# Minibinder mutations against Caldivirga 5-deoxy-glucuronate isomerase

The target was 5-deoxy-glucuronate isomerase from Caldivirga.

Target sequence: MHVRYRDYHKVDDEWVRVFEDGYFRLSSIATSRRVVSTANAADGEALLFALRGSMRVNGVSMGSFDVAYLPRGMSVSVELEPNTIAYLAESWAEGGGEFYVKRREAVRPVVSGVPPYERRVYTMIGEGDSAYSFLMGYTEGATGNWTSYPPHRHDGKPEAYIFYGIDPGFAVQLVLSEDEEEAYVVHDFDVVLIRRGYHPNVASTINSVNYAWVIAAPRGQRTLSVNMHPLYSNLPMGQTHLRLRG

Starting binder sequence: SHLDELQINFIPTNNGGYMFFLLIVFKKESEAGKKEAYEIVKQVYKDFYGDEDLEDAETLEDVVKELKKKPNALYYAAPSDDSMMVVVEIFKN

Here is the predicted structure of the unmutated complex.
Amino acid sequence: MHVRYRDYHKVDDEWVRVFEDGYFRLSSIATSRRVVSTANAADGEALLFALRGSMRVNGVSMGSFDVAYLPRGMSVSVELEPNTIAYLAESWAEGGGEFYVKRREAVRPVVSGVPPYERRVYTMIGEGDSAYSFLMGYTEGATGNWTSYPPHRHDGKPEAYIFYGIDPGFAVQLVLSEDEEEAYVVHDFDVVLIRRGYHPNVASTINSVNYAWVIAAPRGQRTLSVNMHPLYSNLPMGQTHLRLRG
Amino acid sequence: SHLDELQINFIPTNNGGYMFFLLIVFKKESEAGKKEAYEIVKQVYKDFYGDEDLEDAETLEDVVKELKKKPNALYYAAPSDDSMMVVVEIFKN
């Protein structure tokens, strides 16, 4: 079952739970004024990032697209500037770790695919970064292009897509499995939770599709491994941030 | 045009063929949009397979039924919010 969340980005200056799906939870906040709050990894781990605006997390200044990692047991202050849209992703962790911040500007993107599915992929929390369950990044497509394409899947590894930079246009998110075919028209700050199936998406002709992708992998499965749809196996892949499996 | 989106691409494959790609988006309450989608998908079908199988086709659903029988074709459609999206992909060696 695939779940789309709309209107979670309404400005109310308070954290709102977007979804809770077993160990994987997502919360968002949109600010009209400066807000001071606390973020807590509790008995798991957490990621904190903004898609608009800026914040100070644990005394560290963060712009849009920077990502903070909160290890198990950590609580931090979060100071959000006005006109900020930020997210807290929570997942399991079996042990502790250290707080760190990944800067968008320090990540060299992979230019993946070829037209009409060429896109830039910023892997912010990758397989080589310290985390127990999270893999996370940003994908930014070209106008009218597909992303998350050729279609691929990683059943059992839940993934949230959080869209941005689409308005005033739209994008279409597909979620395709053997017994379900679903399509979601998405706009800025819509969230799609993907649990199984192929999940390509496409922008309208007047905009690009761009999104944060957050994977909360189960134990022993924290990889960017995917299975490609077999009919698309001969499409050119270009470079890729993914570990392709036949 | 009563379509919100129309994309047509030919994408070369690594084995020397290509994938034909068609995306149509229209308002799901739009009968005119659905009719345009039908005419486009019907013409695509005819271009790849001829029209013998379409003698009784009068609706988009009729053409899609025939298209789904083709092992080299994929078809996706689903309603969302206020839109219908149709994707047709045909692989040619």

All structures and effects on binding described here were inferred by computation, not measured.

## p.Ala77Asn and p.Asp81Arg

Together, p.Ala77Asn and p.Asp81Arg were predicted to be damaging. In the starting binder, Ala77 on strand 3 only grazed target Glu181, while Asp81, in a loop, formed salt bridges with target Arg4 and Arg6.

The candidate could not be placed reliably on the target, so its contacts were unknown. Repulsion between the new arginine and the target's arginines was a plausible cause, although neither mutation was tested alone. The starting design remained the template, meaning the best design so far, on which the next candidate was built.

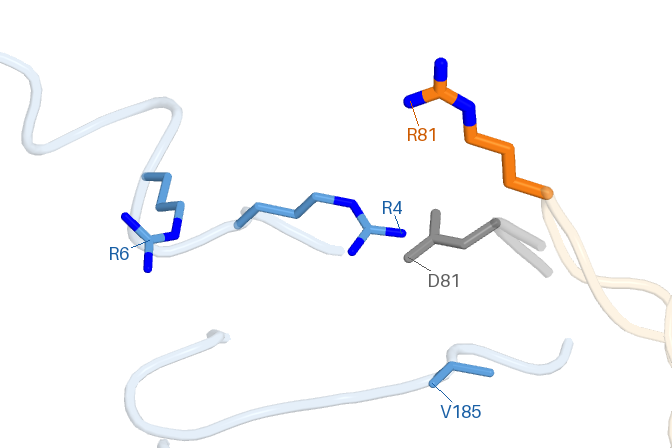
Binder p.Asp81Arg, with the old side chain in gray, the new one in orange, and target Arg4, Arg6 and Val185 in blue. Throughout, dashed lines are the polar contacts of just the one model drawn; the text follows the consensus of the predictions, so the two can differ.

## p.Tyr75Val and p.Met85Val

Combining p.Tyr75Val with p.Met85Val gave a large predicted gain, and both entered the template. Binder position 75 on strand 3 had only marginal contact with target Glu181 before and after. On strand 4, Met85 had rested against target Val172 and Leu174, whereas Val85 met Val172 and Ala183.

Elsewhere, binder Lys68 gained a salt bridge to target Glu181, binder Ser80 a hydrogen bond to target Arg4, and binder Glu5 contact with target Phe170. Binder Gln7 and Tyr76 lost hydrogen bonds to the target's Gly144 backbone and Tyr232, respectively, and binder Leu23 left target Val202. Compact, strand-favoring valines may have let the binder settle differently against the target's strands, but the gain could not be assigned to either mutation.

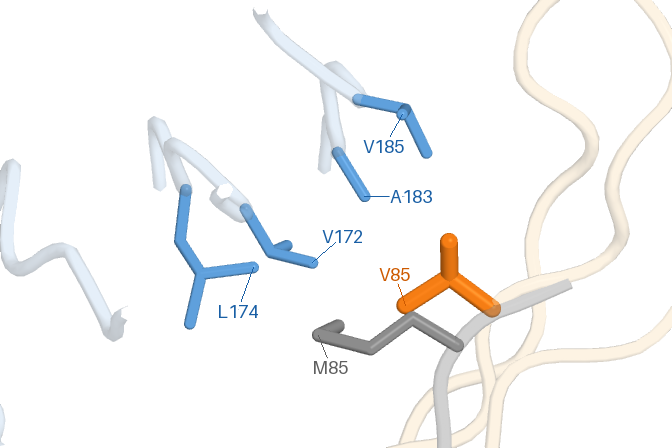
Binder p.Met85Val with target Val172, Leu174, Ala183 and Val185.

## p.Tyr76Glu

The mutation p.Tyr76Glu was predicted to be tolerated, with no advantage over the template, which kept tyrosine. Binder Tyr76 on strand 3 had lain against target Leu174, Leu176 and Glu181. Glutamate gave up Leu174 but reached target Glu182 and hydrogen-bonded to the backbone of Glu182 and Ala183. Binder Met19 also met target Trp146. The added contacts may have offset the cost of placing a charge beside hydrophobic and acidic residues.

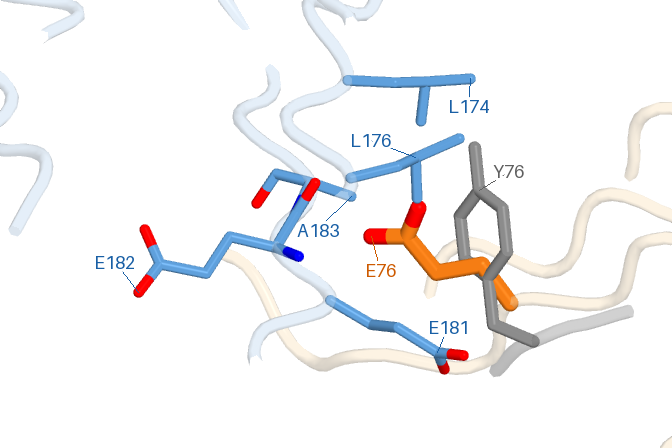
Binder p.Tyr76Glu with target Leu174, Leu176, Glu181, Glu182 and Ala183.

## p.Glu89Asp

With p.Glu89Asp the modelled interaction got stronger, and this candidate became the template. Binder Glu89 on strand 4 had hydrogen-bonded to target Tyr149 and Tyr232. Aspartate, shorter by a methylene, kept its bond and packing with Tyr232 but lost Tyr149. Binder Leu74 meanwhile exchanged target Leu231 for Leu176. The shorter acid perhaps fitted beside Tyr232 with less strain, although the contacts alone did not explain the gain.

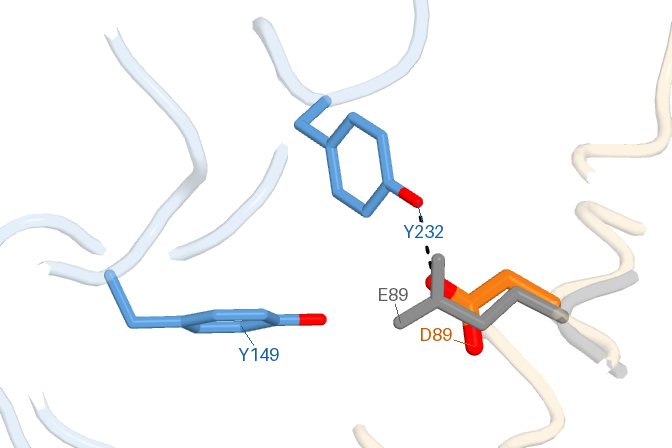
Binder p.Glu89Asp beside target Tyr149 and Tyr232.

## p.Asp81Glu

Predicted binding was essentially unchanged by p.Asp81Glu, so the template retained aspartate. In the binder's loop, Asp81 had paired with target Arg4 and Arg6, while the longer glutamate lay against Arg4 and formed a salt bridge with it alone. Read alongside the earlier arginine candidate, this suggested that negative charge mattered more here than exact reach.

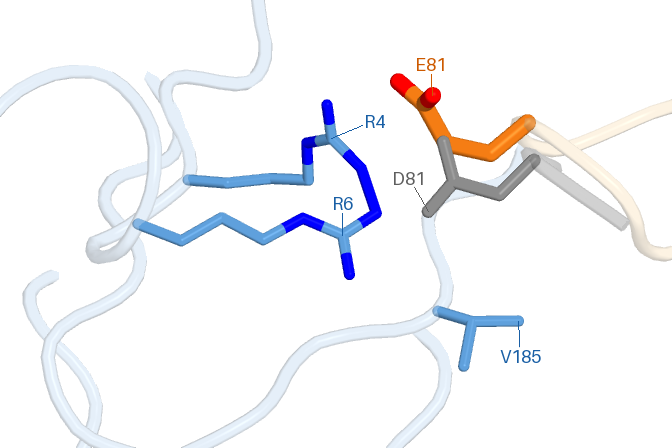
Binder p.Asp81Glu with target Arg4, Arg6 and Val185.

## p.Tyr76Val

The candidate carrying p.Tyr76Val was more likely to bind, by the model, and replaced the template. Binder Val76 touched target Leu174, Leu176 and Glu181, just as tyrosine had. Next to it, binder Ala77 gained a backbone hydrogen bond to target Glu181, and binder Asn14 reached target Pro236.

Unlike tyrosine or glutamate, valine is small and branched at its beta carbon. It may have let strand 3 approach the target more closely while still covering the leucines.

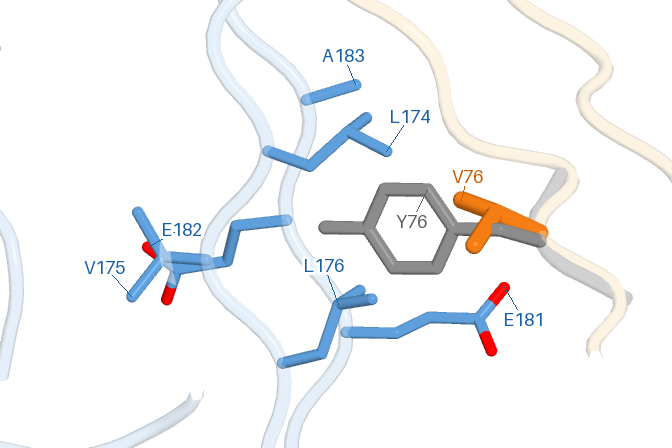
Binder p.Tyr76Val among target residues including Leu174, Leu176 and Glu181.

## p.Asn9Gln

Neither a predicted gain nor a loss followed from p.Asn9Gln, and it was not carried forward. Binder Asn9 on strand 1 had only brushed target Pro116, and the longer glutamine made fuller contact. A polar amide resting on a proline ring probably added little useful hydrophobic burial.

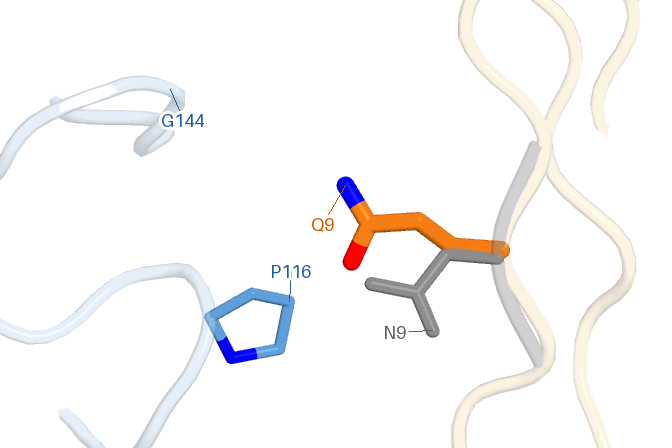
Binder p.Asn9Gln near target Pro116 and Gly144.

## p.Val25Tyr and p.Ala78Val

The modelled interaction got weaker when p.Val25Tyr and p.Ala78Val were introduced together, and neither was kept. On binder strand 2, Tyr25 preserved valine's contact with target Phe170 and added Val185. On strand 3, Val78 pressed against target Glu181 and Ala183, which alanine had scarcely reached.

Other contacts appeared, including a hydrogen bond from binder Glu5 to target Thr205. However, binder Asn14, Leu74 and Val76 lost target Pro236, Leu176 and Leu174, respectively. Extra bulk at either mutated site may have shifted strand 3 away from the target's leucines.

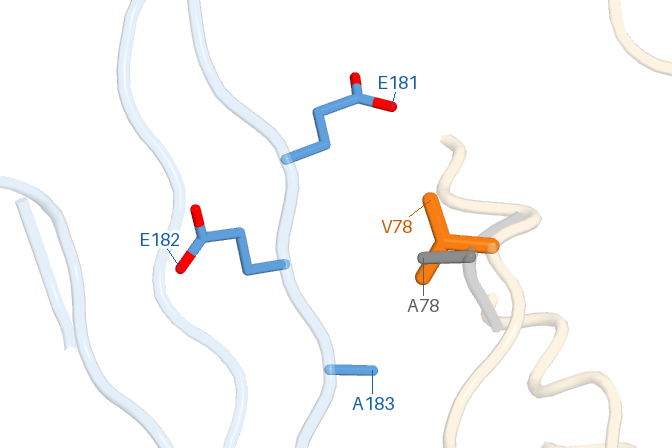
Binder p.Ala78Val with target Glu181, Glu182 and Ala183.

## p.Ser80Thr

By the model, p.Ser80Thr was neutral, and the template stayed as it was. Binder Ser80 on strand 3 had contacted target Tyr184 and Val185 and hydrogen-bonded to the Val185 backbone. Threonine lost that bond but extended its packing to target Ala183. Binder Leu23 regained target Val202, while binder Val87 lost target Leu174. Added packing apparently made up for what was given up.

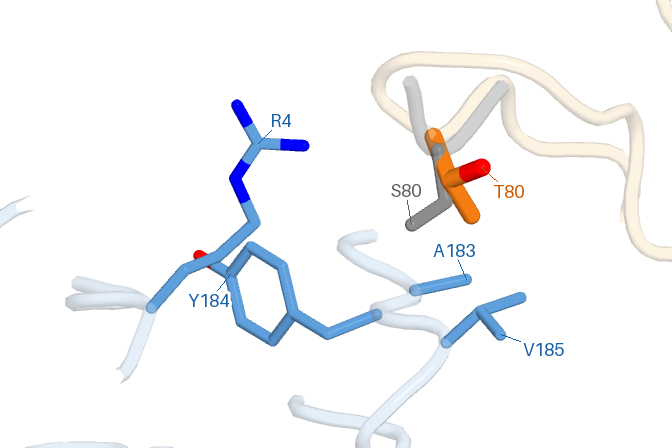
Binder p.Ser80Thr with target Arg4, Ala183, Tyr184 and Val185.

## p.Phe91Met

The p.Phe91Met candidate was predicted to bind about as well as the template and was not adopted. Binder Phe91 on strand 4 had spanned target Leu231, Tyr232 and Leu235, but methionine reached only Leu231. Among other shifts, binder Met19 also met Leu231, and binder Asn14 traded contact with target Pro236 for a hydrogen bond to the target's Asn234 backbone. These adjustments may have compensated for the missing ring.

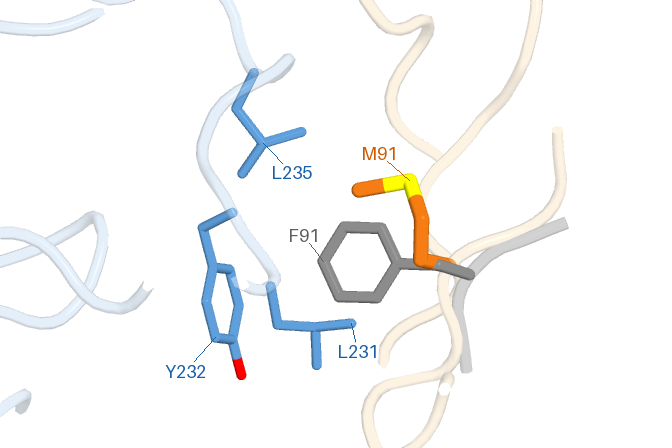
Binder p.Phe91Met beside target Leu231, Tyr232 and Leu235.

## p.Pro12Ile and p.Ser80Arg

Pairing p.Pro12Ile with p.Ser80Arg produced a large predicted loss, leaving the template unchanged. Binder Pro12 on strand 1 had lightly touched target Leu235 and Pro236, whereas isoleucine made no consistent contact. Binder Arg80 kept target Tyr184 but lost Val185, hydrogen-bonding to the Ala183 backbone instead.

The binder's Asn14 and Asn15 lost their packing against target Pro236 and Asn234, respectively, and the backbone hydrogen bond from binder Ala77 to target Glu181 disappeared. Removing proline may have loosened the following loop, or a long cation may have suited the neighborhood of target Arg4 poorly. This candidate could not distinguish between those explanations.

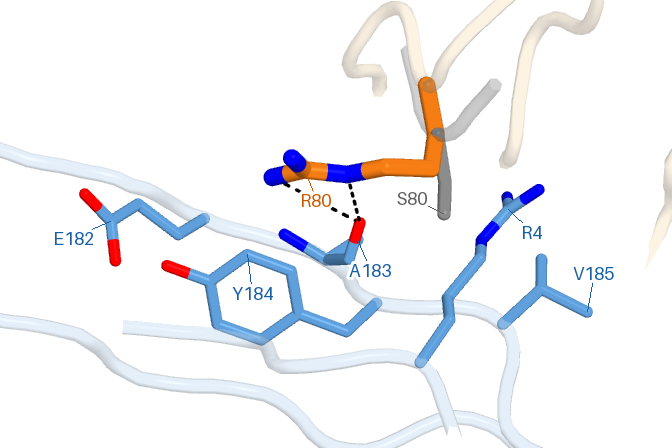
Binder p.Ser80Arg with target Arg4, Glu182, Ala183, Tyr184 and Val185.

## p.Ile11Tyr

After p.Ile11Tyr, the modelled interaction was about as strong as before, so isoleucine stayed. Binder Ile11 on strand 1 had sat among target Pro116, Tyr117 and Leu235. Tyrosine left Leu235, extended to target Trp146 and Tyr149, and hydrogen-bonded to Trp146. The site seemed to have room for a ring, but the lost leucine contact and the cost of stripping water from a hydroxyl may have cancelled any benefit.

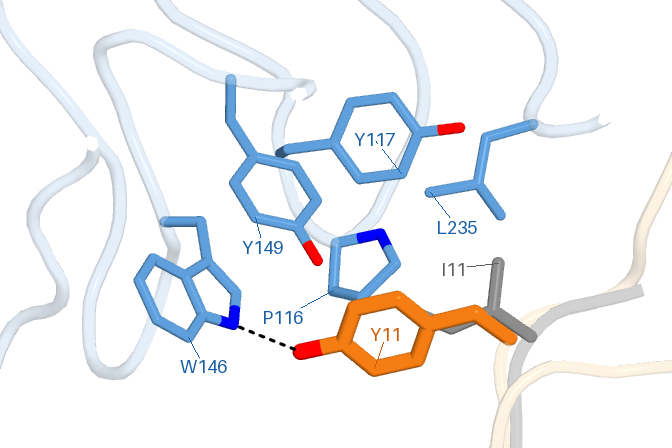
Binder p.Ile11Tyr among target Pro116, Tyr117, Trp146, Tyr149 and Leu235.

## p.Asn15Leu

The loop mutation p.Asn15Leu was predicted to be tolerated but brought no gain, and it was left out of the template. Binder Leu15 leaned on target Asn234 as asparagine had, and binder Asn14 added a hydrogen bond to that residue's backbone. The contact at position 15 did not appear to need an amide.

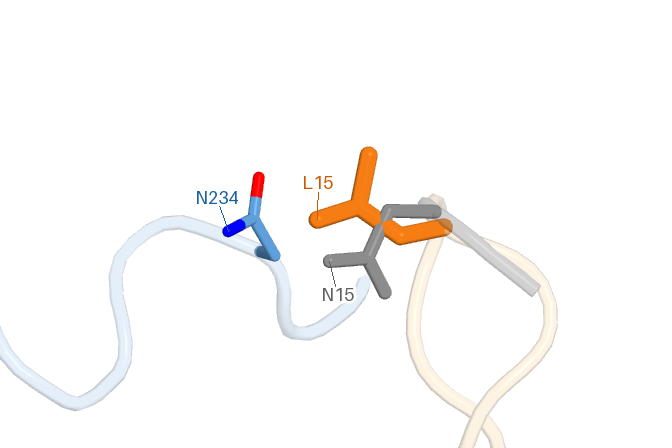
Binder p.Asn15Leu beside target Asn234.

## p.Asn15Gln

With p.Asn15Gln, predicted binding held level, and the template kept asparagine. Binder Gln15 maintained the contact with target Asn234, and the extra hydrogen bond from binder Asn14 appeared again. Since polar and nonpolar replacements fared alike, this loop position was probably permissive.

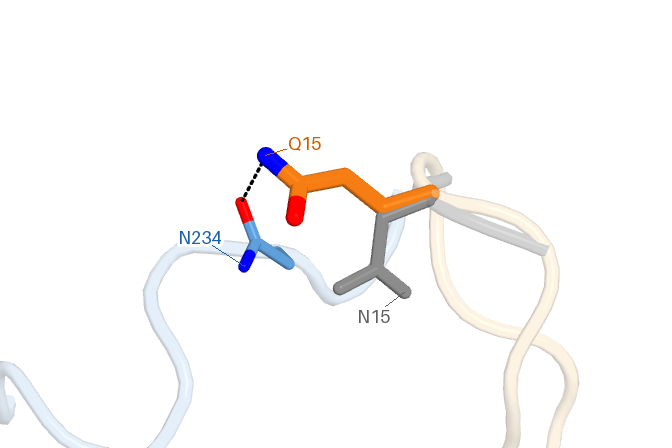
Binder p.Asn15Gln beside target Asn234.

## p.Phe91Leu

The mutation p.Phe91Leu made no appreciable difference to the modelled interaction and was not retained. Like methionine, binder Leu91 kept target Leu231 but lost Tyr232 and Leu235. Binder Met19 and Leu23 gained target Leu231 and Val202, respectively, and binder Asn14 again exchanged target Pro236 for a bond to the Asn234 backbone. A hydrophobic side chain reaching Leu231 seemed sufficient here.

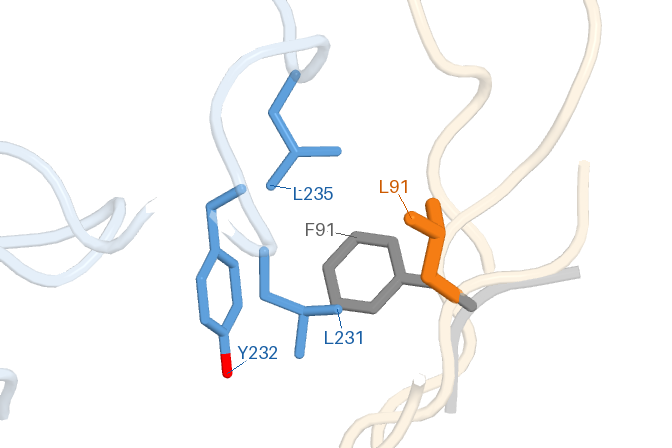
Binder p.Phe91Leu beside target Leu231, Tyr232 and Leu235.

## The design with p.Tyr75Val, p.Tyr76Val, p.Met85Val and p.Glu89Asp

The best design of the series carried p.Tyr75Val, p.Tyr76Val, p.Met85Val and p.Glu89Asp. By the model, it was far more likely to bind than the starting design, and its interface was predicted with confidence.

Final binder sequence: SHLDELQINFIPTNNGGYMFFLLIVFKKESEAGKKEAYEIVKQVYKDFYGDEDLEDAETLEDVVKELKKKPNALVVAAPSDDSMVVVVDIFKN

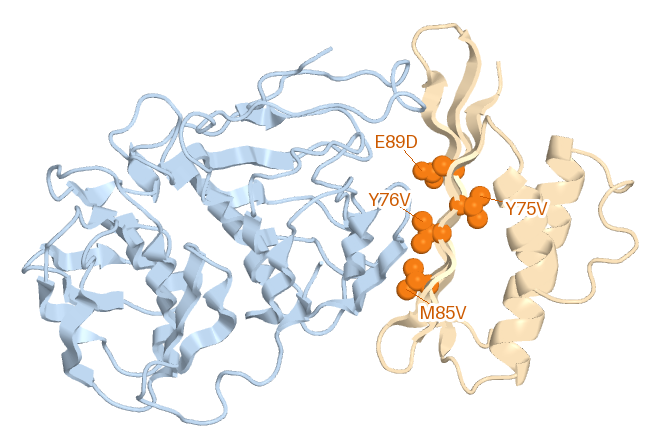
The whole final complex, with the target in pale blue, the binder in pale orange and the side chains that differ from the start as orange spheres.

## What the predictions favored against this target

The predictions favored compact hydrophobic side chains against the target's strand residues Val172, Leu174, Leu176 and Ala183. Valine outperformed tyrosine and glutamate at binder position 76, and valines at 75 and 85 were favored as a pair. Aspartate was preferred to glutamate at binder position 89, facing target Tyr232, while either acid served at 81, facing target Arg4.

Binder Ile11, Met19, Leu74 and Phe91 covered hydrophobic parts of the target's loops, with tyrosine tolerated at 11 and methionine or leucine at 91. Binder position 80 accepted serine or threonine, and 15 accepted leucine or either amide. Binder Asn14, Phe21 and Lys68 engaged target Asn234, Trp146 and Glu181, respectively, but were never varied.

The predictions disfavored arginine at binder position 81 with asparagine at 77, added bulk at both 25 and 78, and especially arginine at 80 with isoleucine at 12. Each warning applied to the pair rather than to either mutation alone. Overall, the predicted gains came from smaller side chains on binder strands 3 and 4, while larger ones brought no advantage even when they added contacts.